# Fitting a minibinder to a DUF2115 protein

How does a small helical protein grip a surface that is both oily and charged? Our target, a DUF2115 family protein from Eubacteriales (possibly a single domain of it), offers tyrosines and aliphatic side chains bordered by acids and lysines. A binder has to cover the nonpolar parts without leaving charges stranded. Every structure and binding effect here is a computed prediction, and nothing has been measured.

Target sequence: MKLSQLITKLKYEITPKKWELLESRDSTIKISEHNRKTLLEMKNTQITKDKEVSTDVINDLKLELETYLNKYMAEDKKDHKWIIISSLYLTYVKEMPMHPIDKLNIKVVKENNKVIYYCPFRTGEGVCKYCVCQNGVGCV

Starting binder, 64 residues: MSERRREALARLSRLGQSYETYRAVVGAAGPDPERLDALIEARGYSPEVAAILRRAWFLKVHVD

This is the structural model for those sequences.
């Protein structure tokens, strides 16, 4: 799947009415400020290098996120969509951590015109295990 | 503490659980979901209480 196809699919999962509610910070949408800002950024993002990522890899991460959220946010299924869309965008389009960089003491290193993110949970625990060098993000 | 986490604490209280239950489970787990699950299992909470504790933990670690 090309990144242009991915971002188009992610944008279409949000209705025009939902976009309005996100922009106005409407209280009927239960979303973190981080995910809200991420979605609003995505709305205006244009793909400059339209590289391809395996559809199976994307679907595997989506399934892992769904499984995790269904266990620990079981009563909040309406909110899973915001987290999943934001996380897929950050992971594949931005190649950035799913969490705010300042929240988890993520180390940022600039090498060879690339930005590399080191998460303290790099060795396997919590949501940041999907960041740098975990589940293929940042190390693939 | 976020509004959603305060709501979770109020729900725990209505089910007969104290703030000490929240601290001893959510606080003690840290960022580790397996440690959270072990603490919940060891204490034998009802499915409803367990779901509220998992939600409060998720909000603390990933959102708040």
């Amino acid at each position: 799947m090309k990144l242009s196809q991915l971002i188009t699919k992610l944008k279409y999962e949000i209705t025009p009415k939902k976009w309005e509610l996100l922009e106005s910070r409407d209280s009927t949408i239960k979303i973190s400020e981080h995910n809200r800002k991420t979605l609003l950024e995505m709305k205006n993002t244009q793909i400059t290098k339209d590289k391809e990522v395996s559809t199976d890899v994307i679907n595997d991460l989506k399934l892992e996120l769904e499984t995790y959220l269904n266990k620990y946010m079981a009563e909040d299924k309406k909110d899973h969509k915001w987290i999943i869309i934001s996380s897929l965008y950050l992971t594949y389009v931005k190649e950035m951590p799913m969490h705010p960089i300042d929240k988890l003491n993520i180390k940022v290193v600039k090498e060879n015109n690339k930005v590399i993110y080191y998460c303290p949970f790099r060795t396997g625990e919590g949501v940041c295990k999907y960041c740098v060098c975990q589940n293929g993000v940042g190390c693939v | 503490m976020s509004e959603r986490r305060r709501e979770a604490l109020a729900r725990l209280s209505r089910l007969g659980q104290s703030y000490e239950t929240y601290r001893a489970v959510v606080g003690a787990a840290g960022p580790d979901p397996e440690r959270l699950d072990a603490l919940i299992e060891a204490r034998g909470y009802s499915p409803e209480v367990a779901a509220i504790l998992r939600r409060a933990w998720f909000l603390k670690v990933h959102v708040d």

All mutations are in the binder. Each mutant is compared with the reference, the best design so far, which at first is the starting binder.

## The acidic loop

In helix 1, the binder's Arg11 forms a salt bridge with the target's Glu75, while Pro31, in a binder loop, rests on the target's Phe121. Which way does predicted affinity move with R11E and P31I?

Result: Downward. Ile31 still touches Phe121, but Glu11 finds no steady partner, and the binder's Arg55 switches from the target's Asp76 to Glu75. Placing an acid near an acidic loop is a plausible cause, though the two mutations are not separated.

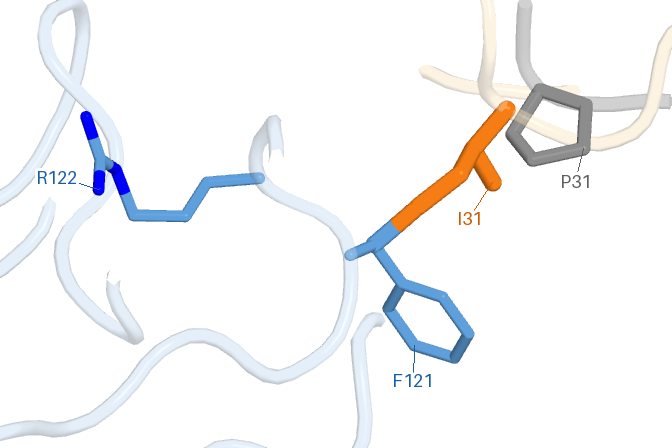
P31I beside the target's Phe121 and Arg122, with the old side chain gray, the new one orange and target residues blue. In every panel, a dashed line is a polar contact in that particular model; only those that persist from model to model count as bonds in the text.

In helix 4, the binder's Ala51 grazes the target's Glu75, and Arg55 pairs with the target's Asp76. Are A51I and R55Q predicted to harm or help the complex?

Result: Neither; they are roughly neutral, so the reference stays. Ile51 leans on Glu75, while Gln55 lies against the target's Met73 and hydrogen-bonds to Asp76 and the Glu75 backbone. These contacts may make up for the lost salt bridge.

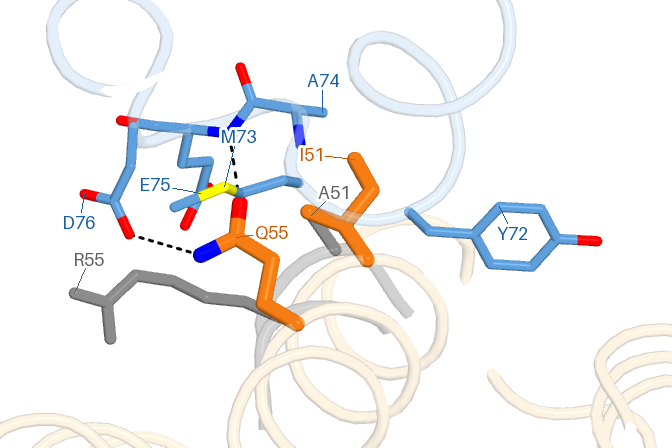
R55Q and A51I with the target's Met73, Glu75 and Asp76.

## Helix 4 and its surroundings

The binder's Arg35, in helix 3, has no steady partner, while His62, in helix 4, hydrogen-bonds to the target's Tyr68 and His99. Can you tell me whether modelled binding gets worse or better with R35K and H62F?

Result: Worse, most likely. Lys35 is also idle. Phe62 touches His99 but cannot make those hydrogen bonds, and helix 3 loses packing against the target's Tyr72. Position 62 may need a polar group, though R35K could contribute.

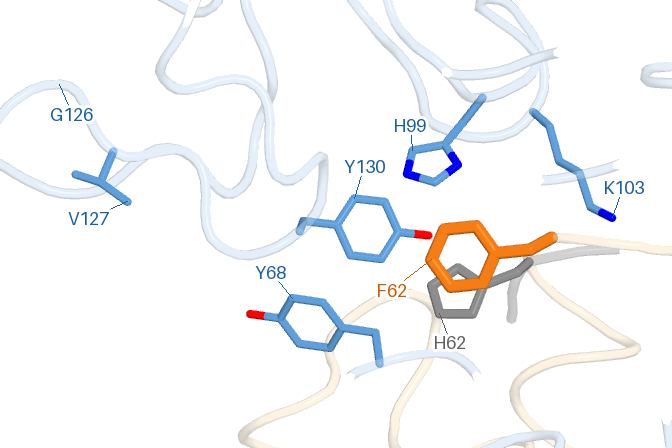
H62F near the target's Tyr68, His99 and Lys103.

Also in helix 4, the binder's Ile52 makes no lasting contact, and Trp57 lies against the target's Tyr68 and Tyr72. Is the predicted effect of I52H and W57F on affinity positive, negative or null?

Result: Negative. His52 only brushes the target's Glu75, and Phe57 reaches Tyr72 alone. The smaller ring probably covers less surface, although either mutation could be responsible.

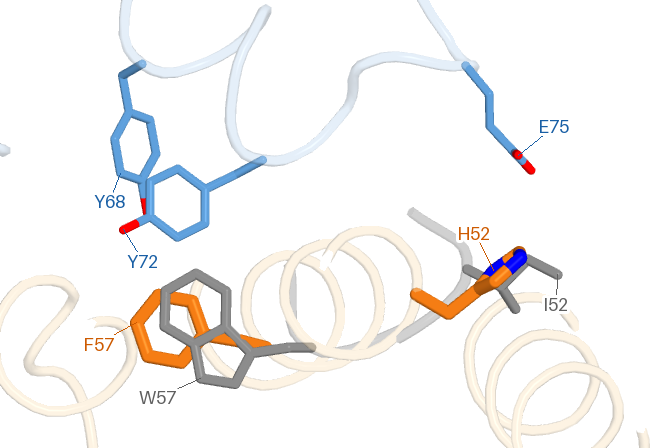
W57F and I52H with the target's Tyr68, Tyr72 and Glu75.

The binder's Arg55 holds the target's Asp76, and Leu59, one turn along, grazes the target's Met73. Where do R55I and L59N take predicted affinity?

Result: Sharply downward, with no reliable docking. Isoleucine offers the acidic loop no polar partner and asparagine is a poor helix former, so both are suspects.

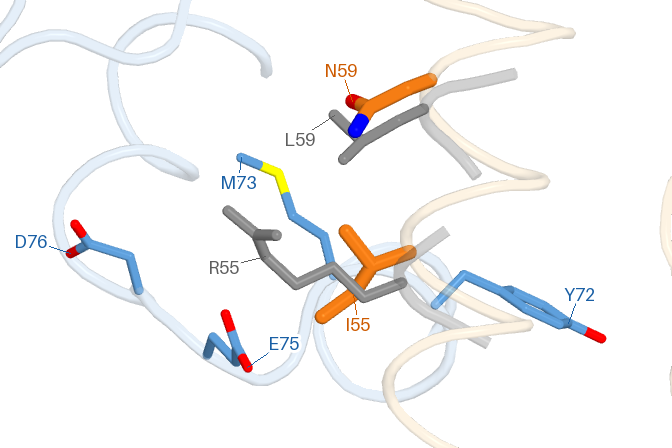
R55I and L59N near the target's Met73, Glu75 and Asp76.

Now take the binder's Arg55, with its bridge to the target's Asp76, on its own. Is R55A harmful or helpful in the model?

Result: Harmful. Ala55 just brushes the target's Tyr72. Since glutamine is tolerated alongside A51I, this position seems to need a long polar side chain more than a charge as such.

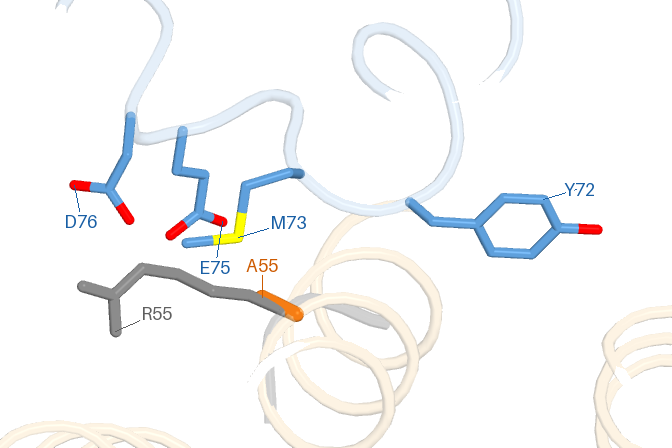
R55A beside the target's Tyr72, Glu75 and Asp76.

The binder's Arg11 pairs with the target's Glu75, whereas Asp32, in the loop before helix 3, has no regular partner. Should we expect worse or better binding with R11A and D32Y?

Result: Much worse, most likely, and the model finds no dependable pose. Alanine cannot form the salt bridge and tyrosine may crowd the loop, but we cannot divide the blame.

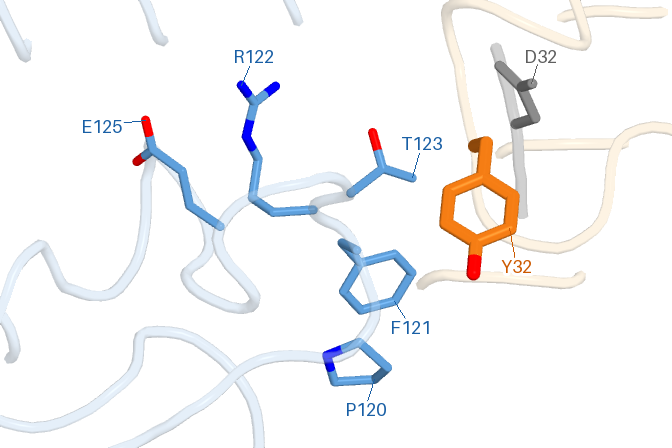
D32Y near the target's Pro120, Phe121 and Arg122.

The binder's Val61, in helix 4, has no steady contact with the target. Is the computed effect of V61F positive, negative or null?

Result: Strongly negative. No convincing complex emerges, so there are no contacts to explain it. Perhaps the ring does not fit and disturbs the helix.

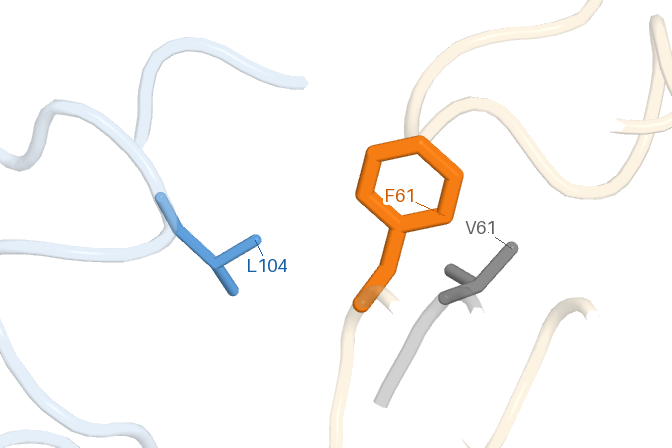
V61F near the target's Leu104.

The binder's Arg55 meets the target's Asp76, and Trp57 covers the target's Tyr68 and Tyr72. In which direction do R55H and W57V move predicted affinity?

Result: Far downward, again without a trustworthy pose. Both side chains shrink, which plausibly costs reach toward the acid and coverage of the tyrosines at once.

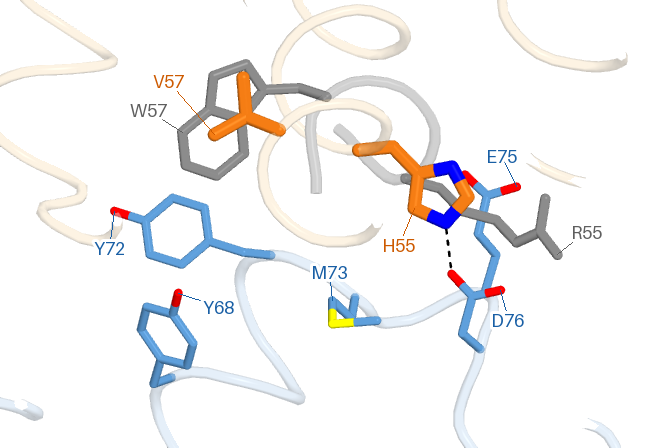
R55H and W57V with the target's Tyr68, Tyr72 and Asp76.

Return to the binder's His62 and its hydrogen bonds to the target's Tyr68 and His99. Is H62Y expected to harm or help the complex?

Result: It helps, and this mutant becomes the reference. Tyr62 nestles against the target's His34, Asn35, Ile83, His99 and Pro100 and hydrogen-bonds to Asn35, while the binder's Trp57 lets go of Tyr68. Tyrosine likely suits this partly polar pocket by combining a broad ring with the hydroxyl that phenylalanine lacks.

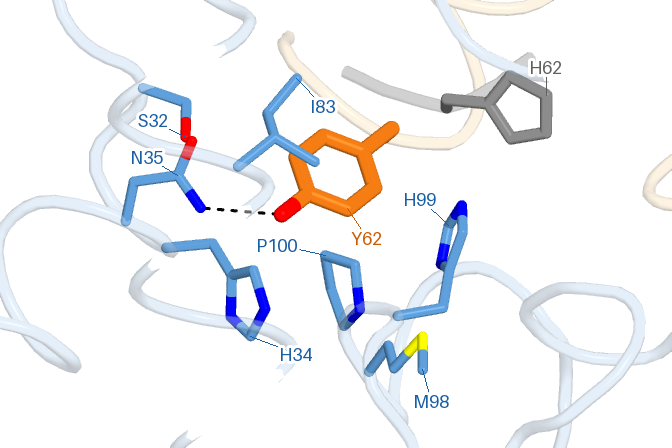
H62Y among the target's His34, Asn35, Ile83, His99 and Pro100.

## The rim and helix 3

In this reference, the binder's Pro31 touches the target's Leu104 and Phe121, and the binder's Asp32 skims Phe121. Does modelled binding get worse or better with P31W and D32E?

Result: Worse, most likely. The contacts are essentially unchanged and do not explain it. Proline may be holding the loop in shape.

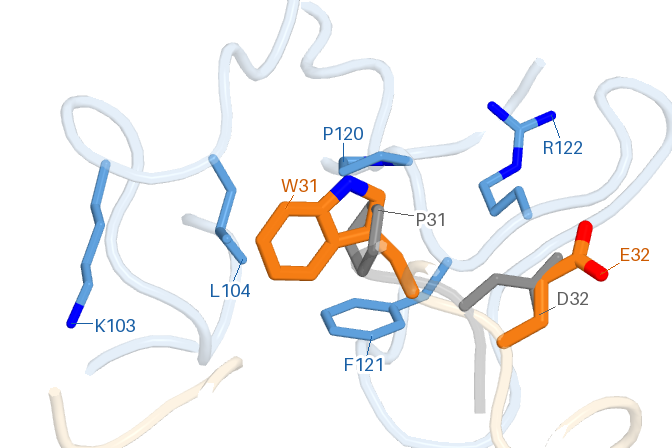
P31W and D32E near the target's Leu104 and Phe121.

The binder's Arg4, in helix 1, bridges the target's Asp76 and Asp79, and Lys60, in helix 4, grazes the target's Lys103. Is the predicted effect of R4E and K60Q positive, negative or null?

Result: Strongly negative. Glu4 pairs with the target's Lys30, Gln60 has no steady contact, and the binder shifts, taking its Tyr62 off the target's His34 and His99. The new salt bridge apparently cannot pay for the rearrangement, whichever mutation drives it.

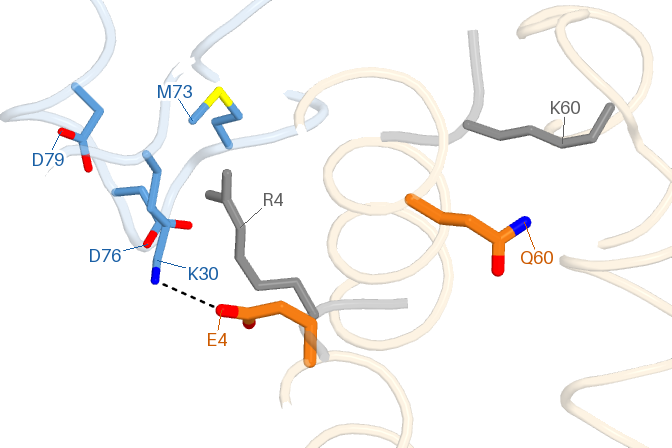
R4E and K60Q, with the target's Lys30, Asp76 and Asp79.

The binder's Leu36, in helix 3, sits on the target's Tyr72, and Lys60 lies just within reach of the target's Lys103. Which way does computed affinity go with L36A and K60E?

Result: Downward. Ala36 loses Tyr72, and Glu60 still only grazes Lys103 despite its opposite charge. The pose shifts, and the binder's Phe58 leaves the target's Ile83. Lost hydrophobic packing is a likely contributor.

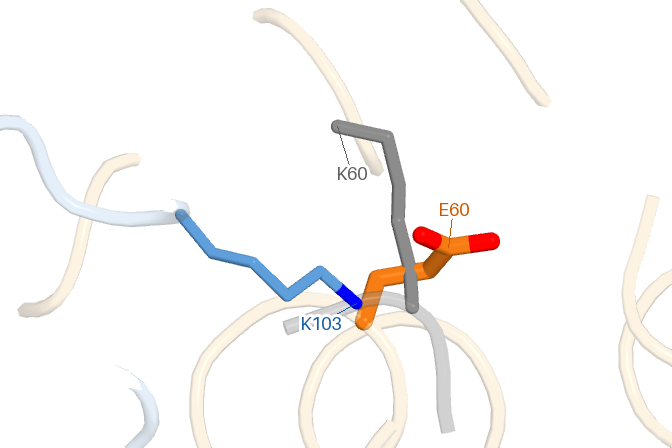
K60E beside the target's Lys103.

Now change only the binder's Leu36, that partner of the target's Tyr72. Is L36Q predicted to be harmful or helpful?

Result: Very harmful. Gln36 makes no lasting contact, and the binder's Phe58 again parts from the target's Ile83. Since neither alanine nor glutamine keeps hold of Tyr72, the position appears to need nonpolar bulk.

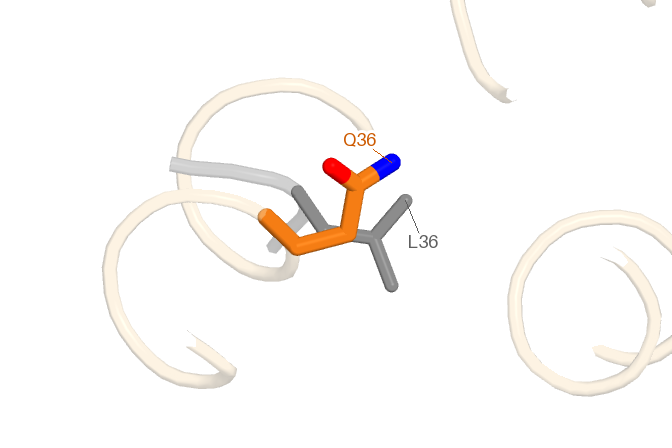
L36Q with the old binder laid onto the new pose, where no target residue is close enough to be drawn.

## Around the target's Lys30, Phe121 and hydrophobic patch

The binder's Arg4 pairs with the target's Asp76 and Asp79, while Ala51 has no steady partner. Can you tell me whether predicted binding gets worse or better with R4Y and A51R?

Result: Better, most likely, and both mutations enter the reference. Tyr4 lies against the target's Lys30, and Arg51 forms a salt bridge with the target's Glu75. A ring can cover the hydrocarbon stem of lysine and arginine complements the acidic loop, so either may help.

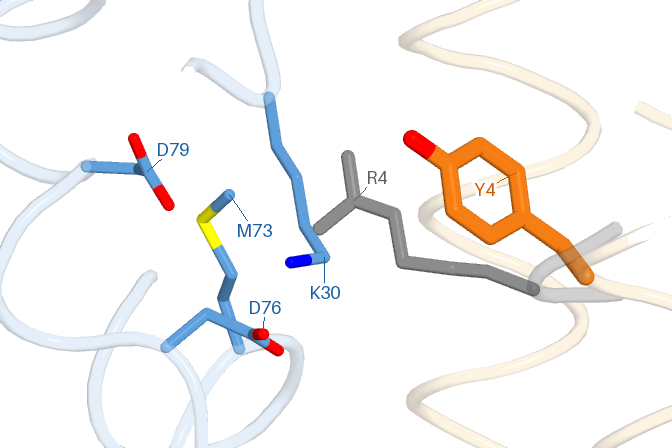
R4Y with the target's Lys30, Asp76 and Asp79.

The binder's Tyr4 now rests on the target's Lys30, and Pro31 on the target's Phe121. Is the modelled effect of Y4Q and P31E positive, negative or null?

Result: Strongly negative, with no credible docking. Two rings give way to flexible polar side chains, probably weakening both packing sites, though we cannot say which matters more.

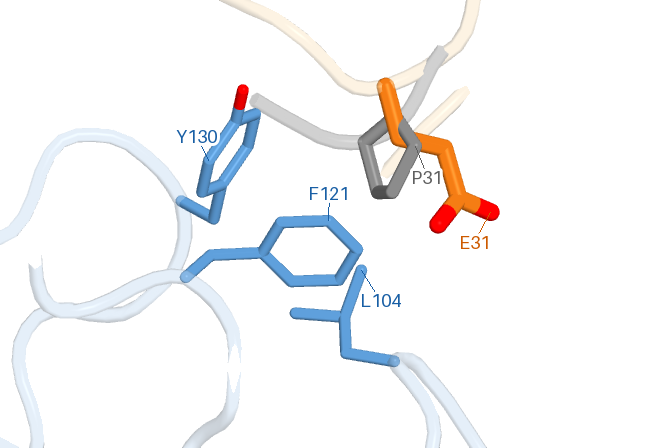
P31E near the target's Leu104, Phe121 and Tyr130.

The binder's Asp32 skims the target's Phe121, and Val63, at the end of helix 4, brushes the target's Ile31 and Ser32. Where does predicted affinity move with D32A and V63L?

Result: Upward, and the reference takes both. Ala32 still only skims Phe121, but Leu63 settles against the target's Lys30 and Ile31, and the binder's Tyr62 gains a hydrogen bond to the Ser32 backbone. Leucine's longer reach may be the reason, though removing a charge beside Phe121 could also help.

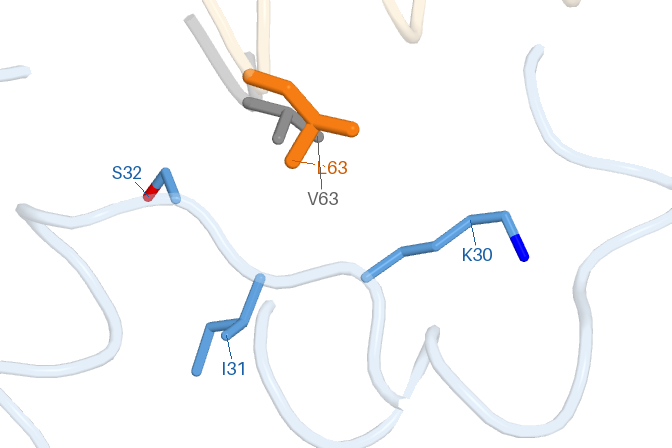
V63L against the target's Lys30, Ile31 and Ser32.

The binder's Tyr4, lying on the target's Lys30, replaced an arginine. Is the reversal, Y4R, expected to harm or help?

Result: It harms, by a wide margin. Arg4 regains its salt bridges to the target's Asp76 and Asp79, but the pose shifts and the binder's Tyr62 loses the target's Ile31 and the Ser32 backbone. This single mutation shows that tyrosine itself matters here, probably by supporting a better overall fit.

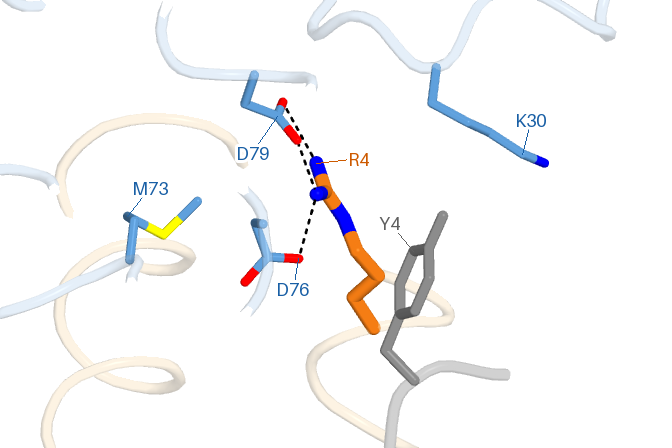
Y4R with the target's Lys30, Asp76 and Asp79.

The binder's Arg51 bridges the target's Glu75, and Phe58, in helix 4, sits among the target's Tyr68, Leu69, Tyr72, Met73 and Ile83. Does computed binding get worse or better with R51Q and F58Y?

Result: Much worse, most likely. Gln51 trades the salt bridge for a hydrogen bond, Tyr58 keeps the same neighbours, and the binder's Asp64 loses its backbone hydrogen bond to the target's Lys103. The lost charge, a hydroxyl forced into an oily pocket, or both could be responsible.

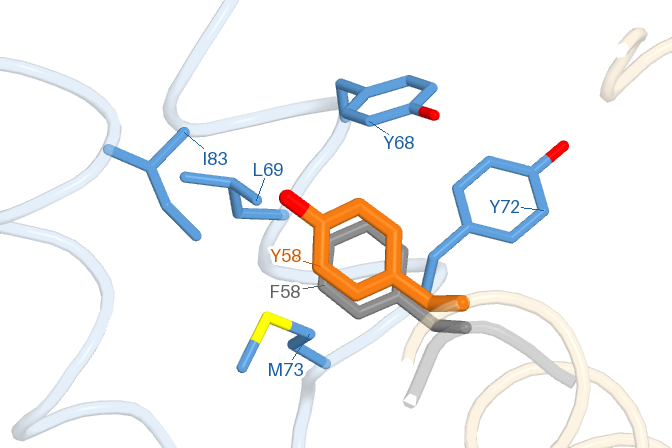
F58Y among the target's Tyr68, Leu69, Tyr72, Met73 and Ile83.

## The interface as a whole

The best design carries R4Y, D32A, A51R, H62Y and V63L. It is predicted to bind far better than the starting binder, with a confidently modelled interface.

Final binder: MSEYRREALARLSRLGQSYETYRAVVGAAGPAPERLDALIEARGYSPEVARILRRAWFLKVYLD

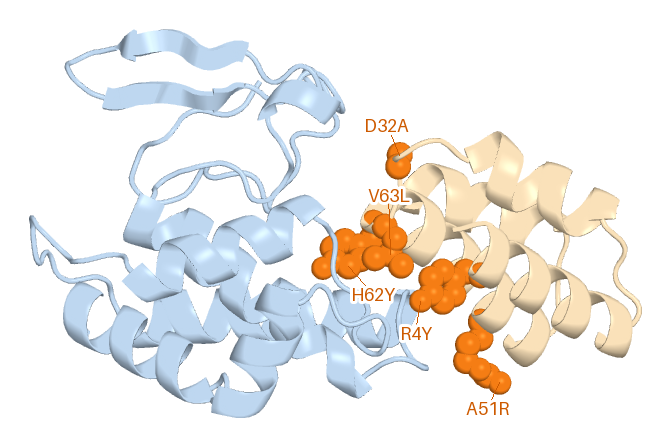
The final complex, with the target pale blue, the binder pale orange and side chains that differ from the start as orange spheres.

So what does this target want? The predictions favor a hydrophobic centre, with the binder's Phe58 in the pocket around the target's Leu69, Met73 and Ile83, and its Leu36 and Trp57 on the target's Tyr72. The binder's Pro33 and Asp37 also hold that tyrosine, and Asp37 pairs with the target's Lys71.

Toward the target's Glu75 and Asp76, they favor long hydrogen-bond donors, here arginines at binder positions 11, 51 and 55. Along the target's stretch from Lys30 to Asn35, they favor tyrosines at binder positions 4 and 62, each supported by a single mutation, and leucine at 63, which is seen only together with Ala32. The binder's Pro31 is best left on the target's Phe121.

The predictions argue against a charge at binder position 4, a small or polar residue at 36, a short side chain at 55 and a bulky ring at 61. From paired mutations, they also caution against shrinking Trp57, adding a hydroxyl to Phe58 or enlarging position 32. At this site, they favor a salt bridge only when it leaves the surrounding packing intact.